Q: The target is a helix-turn-helix transcriptional regulator from Phascolarctobacterium, possibly a single domain of it: MLLTINQTALALLMASKALTQGELLEQANISQAVIKRIQSGKPIKPVTVGKIASALNCTPAEIVA

The starting binder is a nanobody, numbered sequentially along its chain: QVQLVESGGGLVQAGGSLRLSCAASGSIGEIYDFGWYRQAPGKQRELVATIESDGDTDYADSVKGRFTISRDNAKNTVYLQMNSLKPEDTAVYYCRHVQFYSRSSGSYWGQGTQVTVSS

Predicted structure:
């Protein structure tokens, strides 16, 4: 099962923490390919959502569309 | 905190094989990734292979078909099987562990192990 990121929610959380895209990739251990999928509105694995949520100090529910 | 102990490096002839191991210990949770990186003299450190908590893998183009990353979650250990070694594979190999917590993540590195491939 794949999940779609709420890109607006993601962008707002990054802004609230002054987190750059590069810092997010590093902290969530995700590749540029994953970011491109998110930016294209394509769904990603639930574990990847979990890693992003961990890096943002939030829950998966806060960033899923 | 997480500590990493690397082993398995050494000197090998071109065409040979080596198996690297990296055991993680300490406060290890349920979701974590491993990776292997390498740095040759005069070059930037590069990603070699990654393995996610669900077993999904990825490889640098230069090692595809020759190297295999694997993990043993019961031992919190990651392996790198290196076959058909070339002198260009000579480098210090570093293990990386990325641990994911409820609202944070942590990145940990080993001290590195030397791999030398002679002709």
């Amino acid at each position: 099962m794949l999940l779609t990121i709420n890109q607006t929610a993601l962008a707002l959380l990054m802004a609230s923490k002054a987190l750059t895209q590069g810092e997010l990739l590093e902290q969530a251990n995700i590749s540029q390919a994953v970011i491109k999928r998110i930016q294209s509105g394509k769904p990603i694995k639930p574990v990847t959502v979990g890693k992003i949520a961990s890096a943002l100090n939030c829950t998966p529910a806060e960033i899923v569309a | 905190q997480v500590q990493l102990v690397e082993s398995g490096g050494g000197l090998v002839q071109a065409g040979g094989s080596l198996r690297l191991s990296c055991a993680a210990s300490g406060s290890i949770g349920e979701i974590y990734d491993f990776g292997w990186y390498r740095q040759a003299p005069g070059k930037q450190r590069e990603l070699v292979a990654t393995i996610e908590s669900d077993g999904d893998t990825d490889y640098a183009d230069s090692v595809k078909g020759r190297f295999t990353i694997s993990r043993d979650n019961a031992k919190n250990t990651v392996y790198l099987q290196m076959n058909s070694l070339k002198p260009e594979d000579t480098a210090v190999y570093y293990c990386r562990h990325v641990q994911f917590y409820s609202r944070s993540s942590g990145s940990y590195w080993g001290q590195g192990t030397q791999v030398t491939v002679s002709s």

Where do they meet?

A: The binder's D33, E52, D54 and D56 form salt bridges around the target's K45 and K51. Its D33 and R96 hydrogen-bond to the target's loop residue N29, while CDR3 runs past Q27, A28, S54, N57 and C58. All structures and binding outcomes here are computed, not measured. Each variant is compared with the reference, the best design so far.

Q: What does S102H do in CDR3?

A: Predicted binding is essentially unchanged, so the starting design remains the reference. Serine only grazes the target's S54 and C58, and histidine makes no lasting contact, so little is lost or gained.

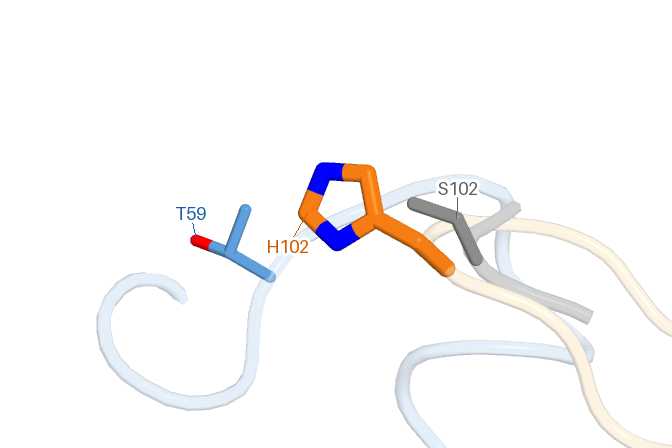
S102H near target T59, with the old side chain gray, the new one orange and target residues blue. The close-ups each come from a single predicted structure, whose polar contacts are dashed; the text goes by what most predictions agree on, which may be fewer bonds.

Q: And R96F, at the base of CDR3?

A: The modelled interaction gets weaker. Arginine hydrogen-bonds to the target's N29, which a phenyl ring cannot do in the same way. The variant has no reliable placement, so that explanation is an inference.

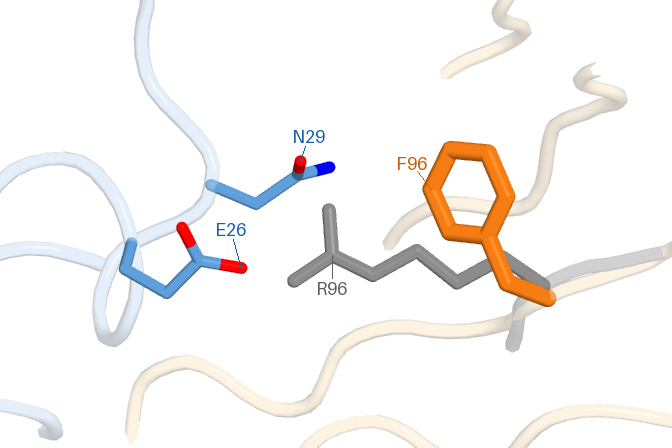
R96F laid onto the reference pose, with target E26 and N29.

Q: What about V98Q, also in CDR3?

A: It is predicted to diminish binding. Valine rests against the target's N29, whereas the glutamine variant's position is uncertain. A longer, polar side chain may fit this spot poorly.

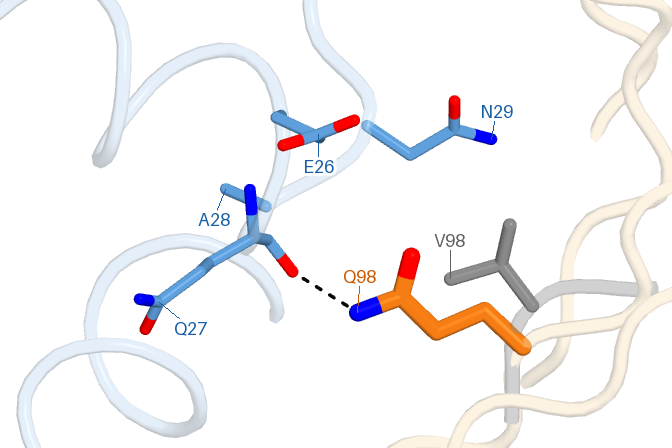
V98Q with target E26, Q27, A28 and N29.

Q: How does S105L fare, further along CDR3?

A: The calculation favors it, and it becomes the reference. Serine's hydrogen bond to the target's Q27 backbone gives way to leucine lying against helical S54 and A55, plausibly burying nonpolar surface. The binder's R96 now bonds to that Q27 backbone, its R103 backbone bonds to N57, and its W109 meets E26, although its D54 loses the salt bridge to K45.

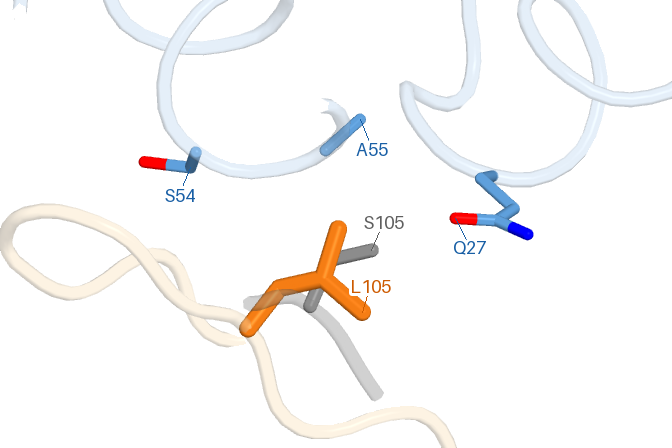
S105L with target Q27, S54 and A55.

Q: What happens with S53Q in CDR2 plus F100Y in CDR3?

A: Together they are predicted to boost binding, and both carry forward. Like phenylalanine, tyrosine lies against the target's K51, but it also reaches S54 and hydrogen-bonds to the A28 backbone. Position 53 makes no consistent contact either way, and the binder's D33 loses its bond to N29. Tyrosine's hydroxyl is a plausible contributor, but neither mutation is isolated.

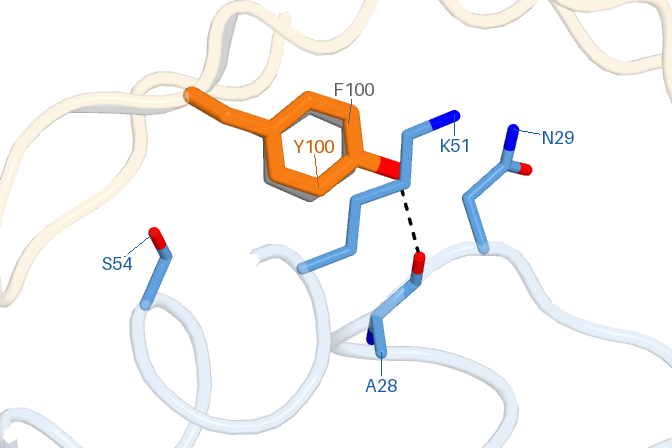
F100Y with target A28, N29, K51 and S54.

Q: And F34M in CDR1 with S104Y in CDR3?

A: The modelled interaction gets much weaker. In the reference, the backbones of F34 and S104 hydrogen-bond to the target's N29 and S54, respectively. New side chains could disturb that geometry, but the variant cannot be placed reliably.

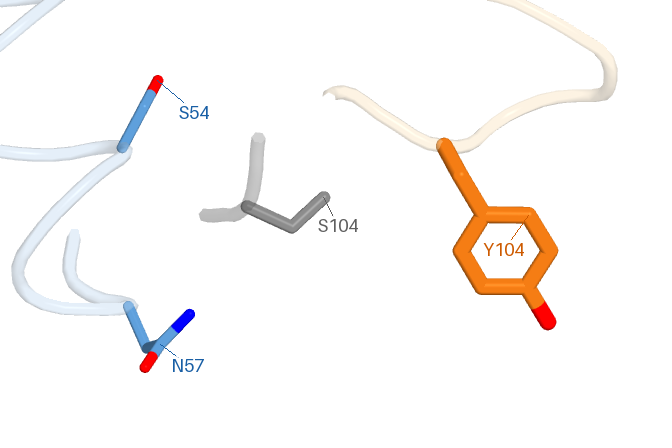
S104Y laid onto the reference pose, with target S54 and N57.

Q: What does S104Y do alone?

A: It is disfavored by the calculation, though less than the pair. The backbone bond to the target's S54 disappears, and tyrosine only brushes S54 and N57. A small residue probably lets the loop approach more closely.

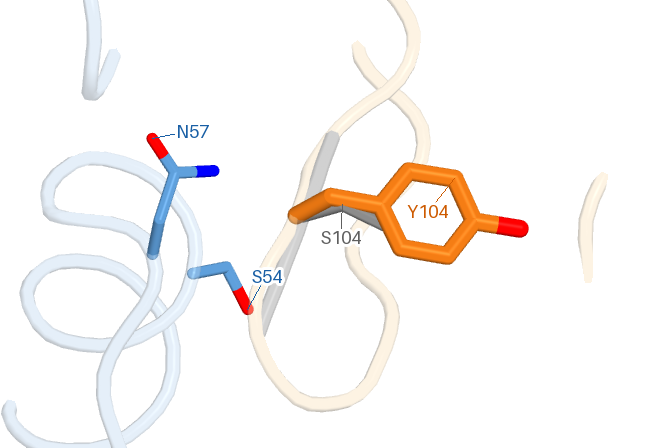
S104Y with target S54 and N57.

Q: Suppose S104Y comes with E52D in CDR2?

A: That is predicted to diminish binding sharply, with no dependable pose. The reference's E52 bridges the target's K45 and K51, and the shorter aspartate may not span them. The result is worse than S104Y alone, suggesting an added cost in this setting.

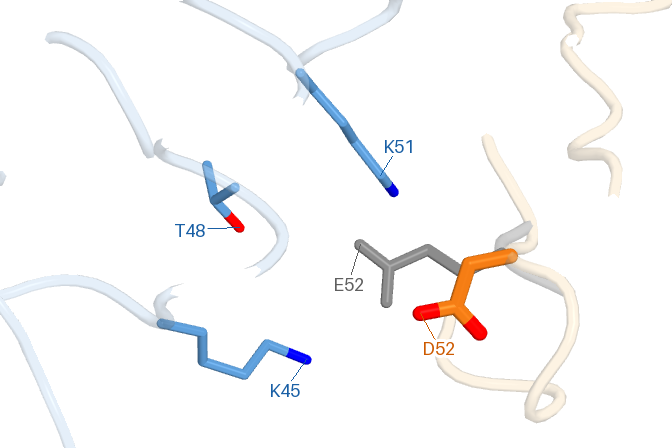
E52D with target K45, T48 and K51.

Q: What about I31F and F34M in CDR1, together with S104Y?

A: The calculation strongly disfavors them, and the binding geometry is unresolved. I31 has no regular contact to lose, but the backbone bonds from positions 34 and 104 are again at stake. The outcome resembles that without I31F, so it says little about that mutation.

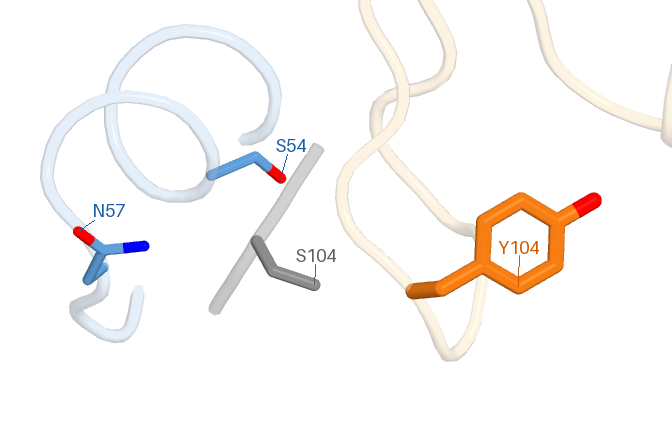
S104Y laid onto the reference pose, with target S54 and N57.

Q: And I31F by itself?

A: The modelled interaction becomes far weaker. Phenylalanine gains a contact with the target's V47, but the binder's Y100 loses touch with S54. The ring may shift the binder, though these contacts hardly explain so large a drop.

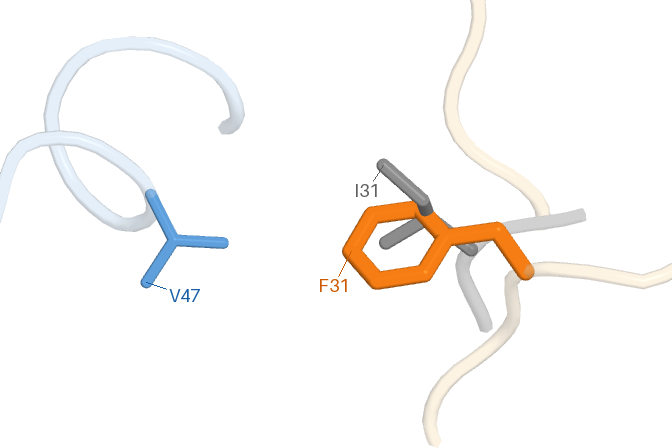
I31F with target V47.

Q: How does L105F compare in CDR3?

A: It is predicted to diminish binding greatly. Leucine fits against the target's S54 and A55, while the phenylalanine variant finds no convincing arrangement. Both are hydrophobic, so the rigid ring is probably too large or unsuitably shaped.

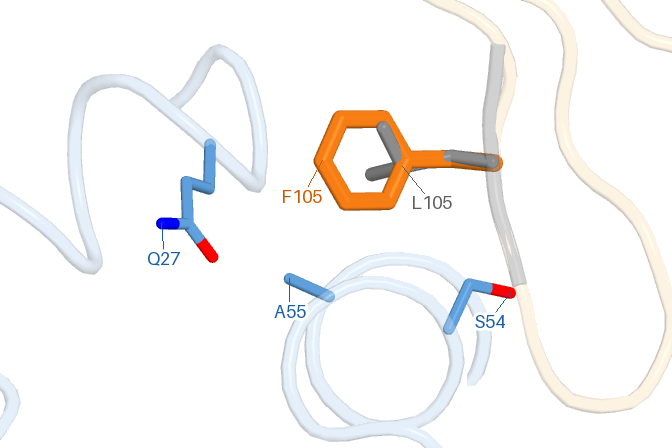
L105F with target Q27, S54 and A55.

Q: What comes of combining I31F and D33S in CDR1 with S102Y in CDR3?

A: The modelled interaction gets stronger, and this variant becomes the reference. F31 now lies across the target's V47, G50 and K51, where glycine leaves room for a ring. S33 trades aspartate's salt bridge with K51 for a hydrogen bond to N29, and Y102 reaches T59, where serine had no stable contact. The binder's R103 gains a salt bridge to E62, while its E52 loses the one to K45. Since I31F is disfavored alone, its companions evidently matter, perhaps because the smaller S33 lets the ring settle.

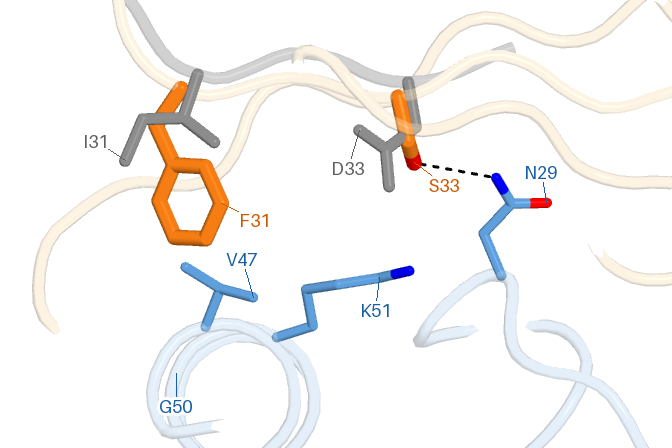
I31F and D33S with target N29, V47, G50 and K51.

Q: What about Y101G with L105E, both in CDR3?

A: This pair is heavily disfavored by the calculation and has no trustworthy pose. Glycine may loosen the backbone that bonds to the target's S54, while glutamate puts a charge where leucine covers S54 and A55. Either could be responsible.

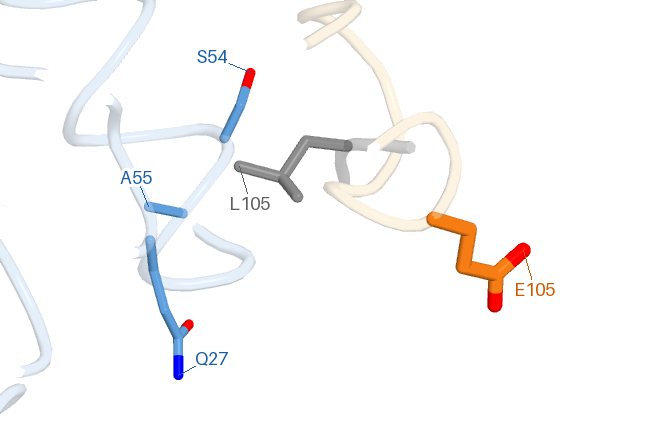
L105E laid onto the reference pose, with target Q27, S54 and A55.

Q: And G35D, at the end of CDR1?

A: The modelled interaction weakens greatly. Glycine just skims the target's N29, and there may be no room for a charged side chain there. The variant's placement is too uncertain to confirm this.

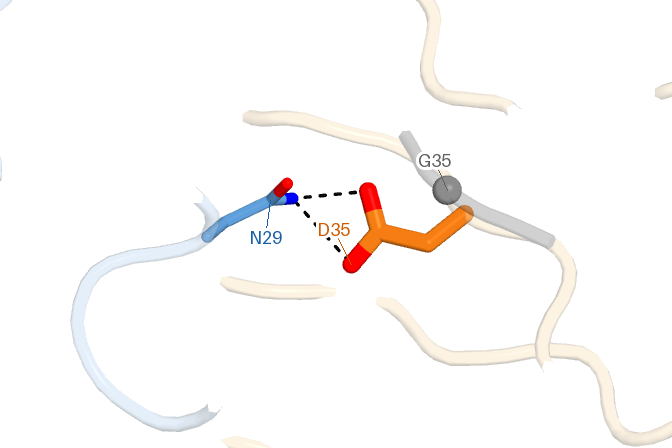
G35D with target N29.

Q: What happens with S33D in CDR1 plus Y102H and R103G in CDR3?

A: They are predicted to diminish binding severely, leaving the pose undetermined. In the reference, S33 bonds to the target's N29 and Y102 touches T59. R103 lies along N57, C58 and T59, bonds to N57 through its backbone and pairs with E62. Glycine removes that whole side chain, but the loss cannot be assigned to one mutation.

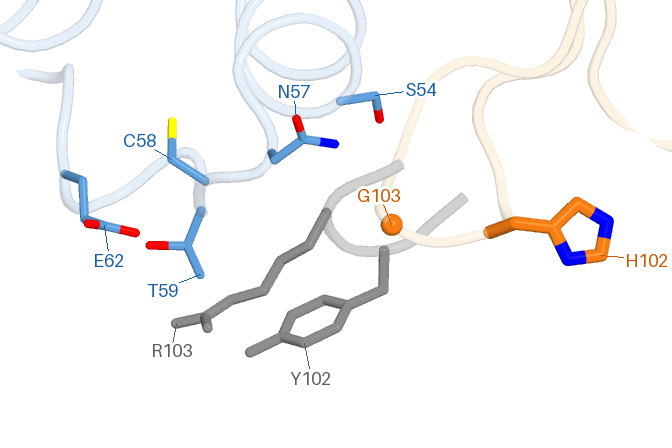
R103G and Y102H laid onto the reference pose, with target S54, N57, C58, T59 and E62.

Q: How do F31Y in CDR1 and D56S in CDR2 fare?

A: The calculation disfavors them. Tyrosine loses phenylalanine's hold on the target's V47, G50 and K51, perhaps because its hydroxyl suits that surface poorly. Uncharged serine gives up the salt bridge and scarcely meets K45. The binder's R103 also parts from E62, so several losses coincide.

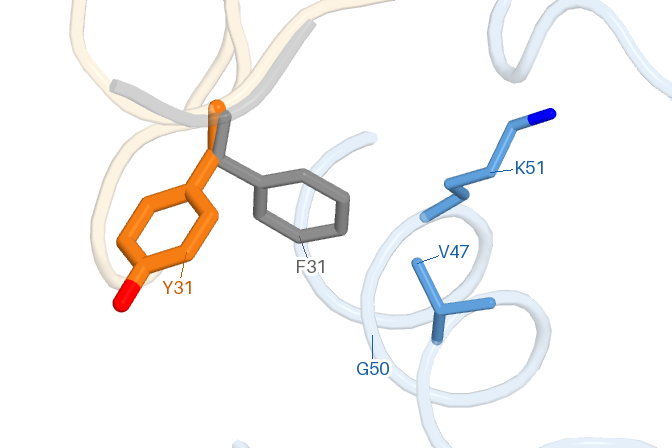
F31Y with target V47, G50 and K51.

Q: What does E52D do alone on the current reference?

A: It is predicted to boost binding and is carried forward. Aspartate keeps glutamate's salt bridge to the target's K51, while the binder's R96 loses its bond to the Q27 backbone, so the contacts do not explain the gain. Unlike in the earlier pairing with S104Y, E52 already lacks its link to K45, so shortening it may cost less.

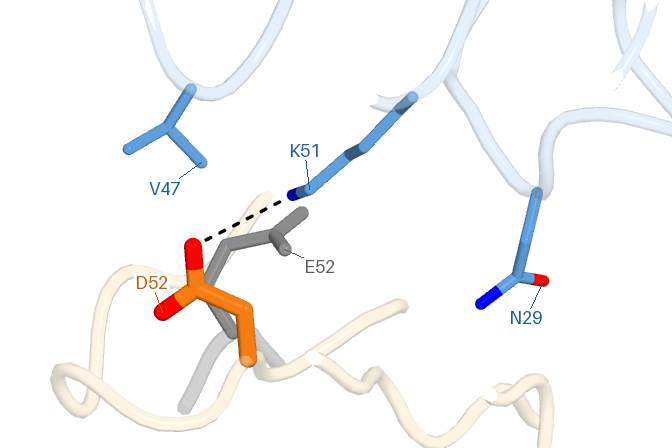
E52D with target N29, V47 and K51.

Q: And S33Q in CDR1?

A: The modelled interaction gets much weaker. Serine hydrogen-bonds to the target's N29, whereas glutamine bonds to that residue's backbone and leans on K51. Its bulk may crowd the neighboring F31 and D52, although the contacts show no clear cause.

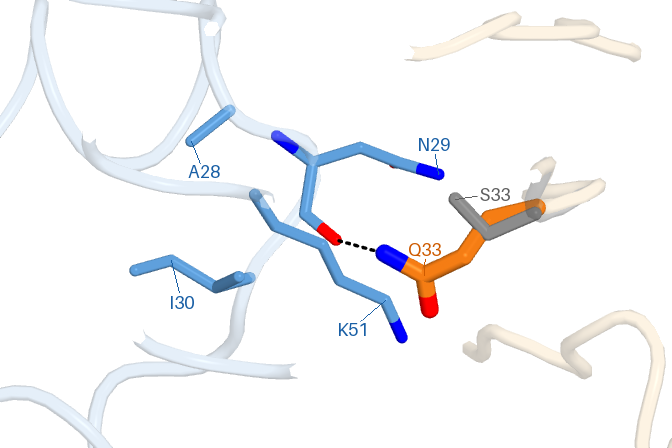
S33Q with target A28, N29, I30 and K51.

Q: Which design comes out best overall?

A: The one carrying I31F, D33S, E52D, S53Q, F100Y, S102Y and S105L: QVQLVESGGGLVQAGGSLRLSCAASGSIGEFYSFGWYRQAPGKQRELVATIDQDGDTDYADSVKGRFTISRDNAKNTVYLQMNSLKPEDTAVYYCRHVQYYYRSLGSYWGQGTQVTVSS

It is predicted to bind far better than the start, with a confidently modelled interface. Its framework contributes too: Y37 hydrogen-bonds to the target's N29 and the E26 backbone, L47 meets I30 and S31, and R45 and D61 form salt bridges with E26 and K36, respectively.

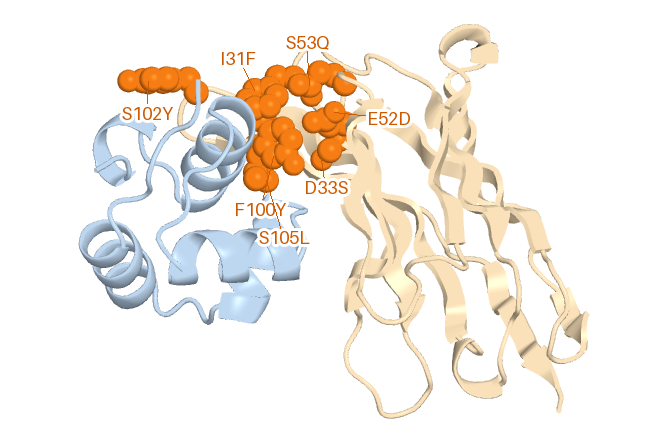
The final complex, with the target pale blue, the binder pale orange and side chains that differ from the start as orange spheres.

Q: What does this target want from a binder?

A: Around the target's N29, the predictions favor compact binder residues, S33, G35 and V98, with R96 available for hydrogen bonding nearby. Along the target helix from V47 to A55, they favor leucine at binder position 105, a small residue at 104 and, within the combinations tried, tyrosine at 100 and phenylalanine at 31. That phenylalanine is favored only in company with S33 and Y102. The preferred design also keeps acidic D52 and D56 facing the target's K51 and K45, backbone bonds from Y101 and S104 to its S54, and Y102 and R103 along its N57–T59 loop.

The predictions argue against aromatic rings at binder positions 96, 104 and 105, glutamine at 33 or 98, and aspartate at 35. They also suggest judging each mutation in context, since I31F and E52D both fare differently as the rest of the binder changes.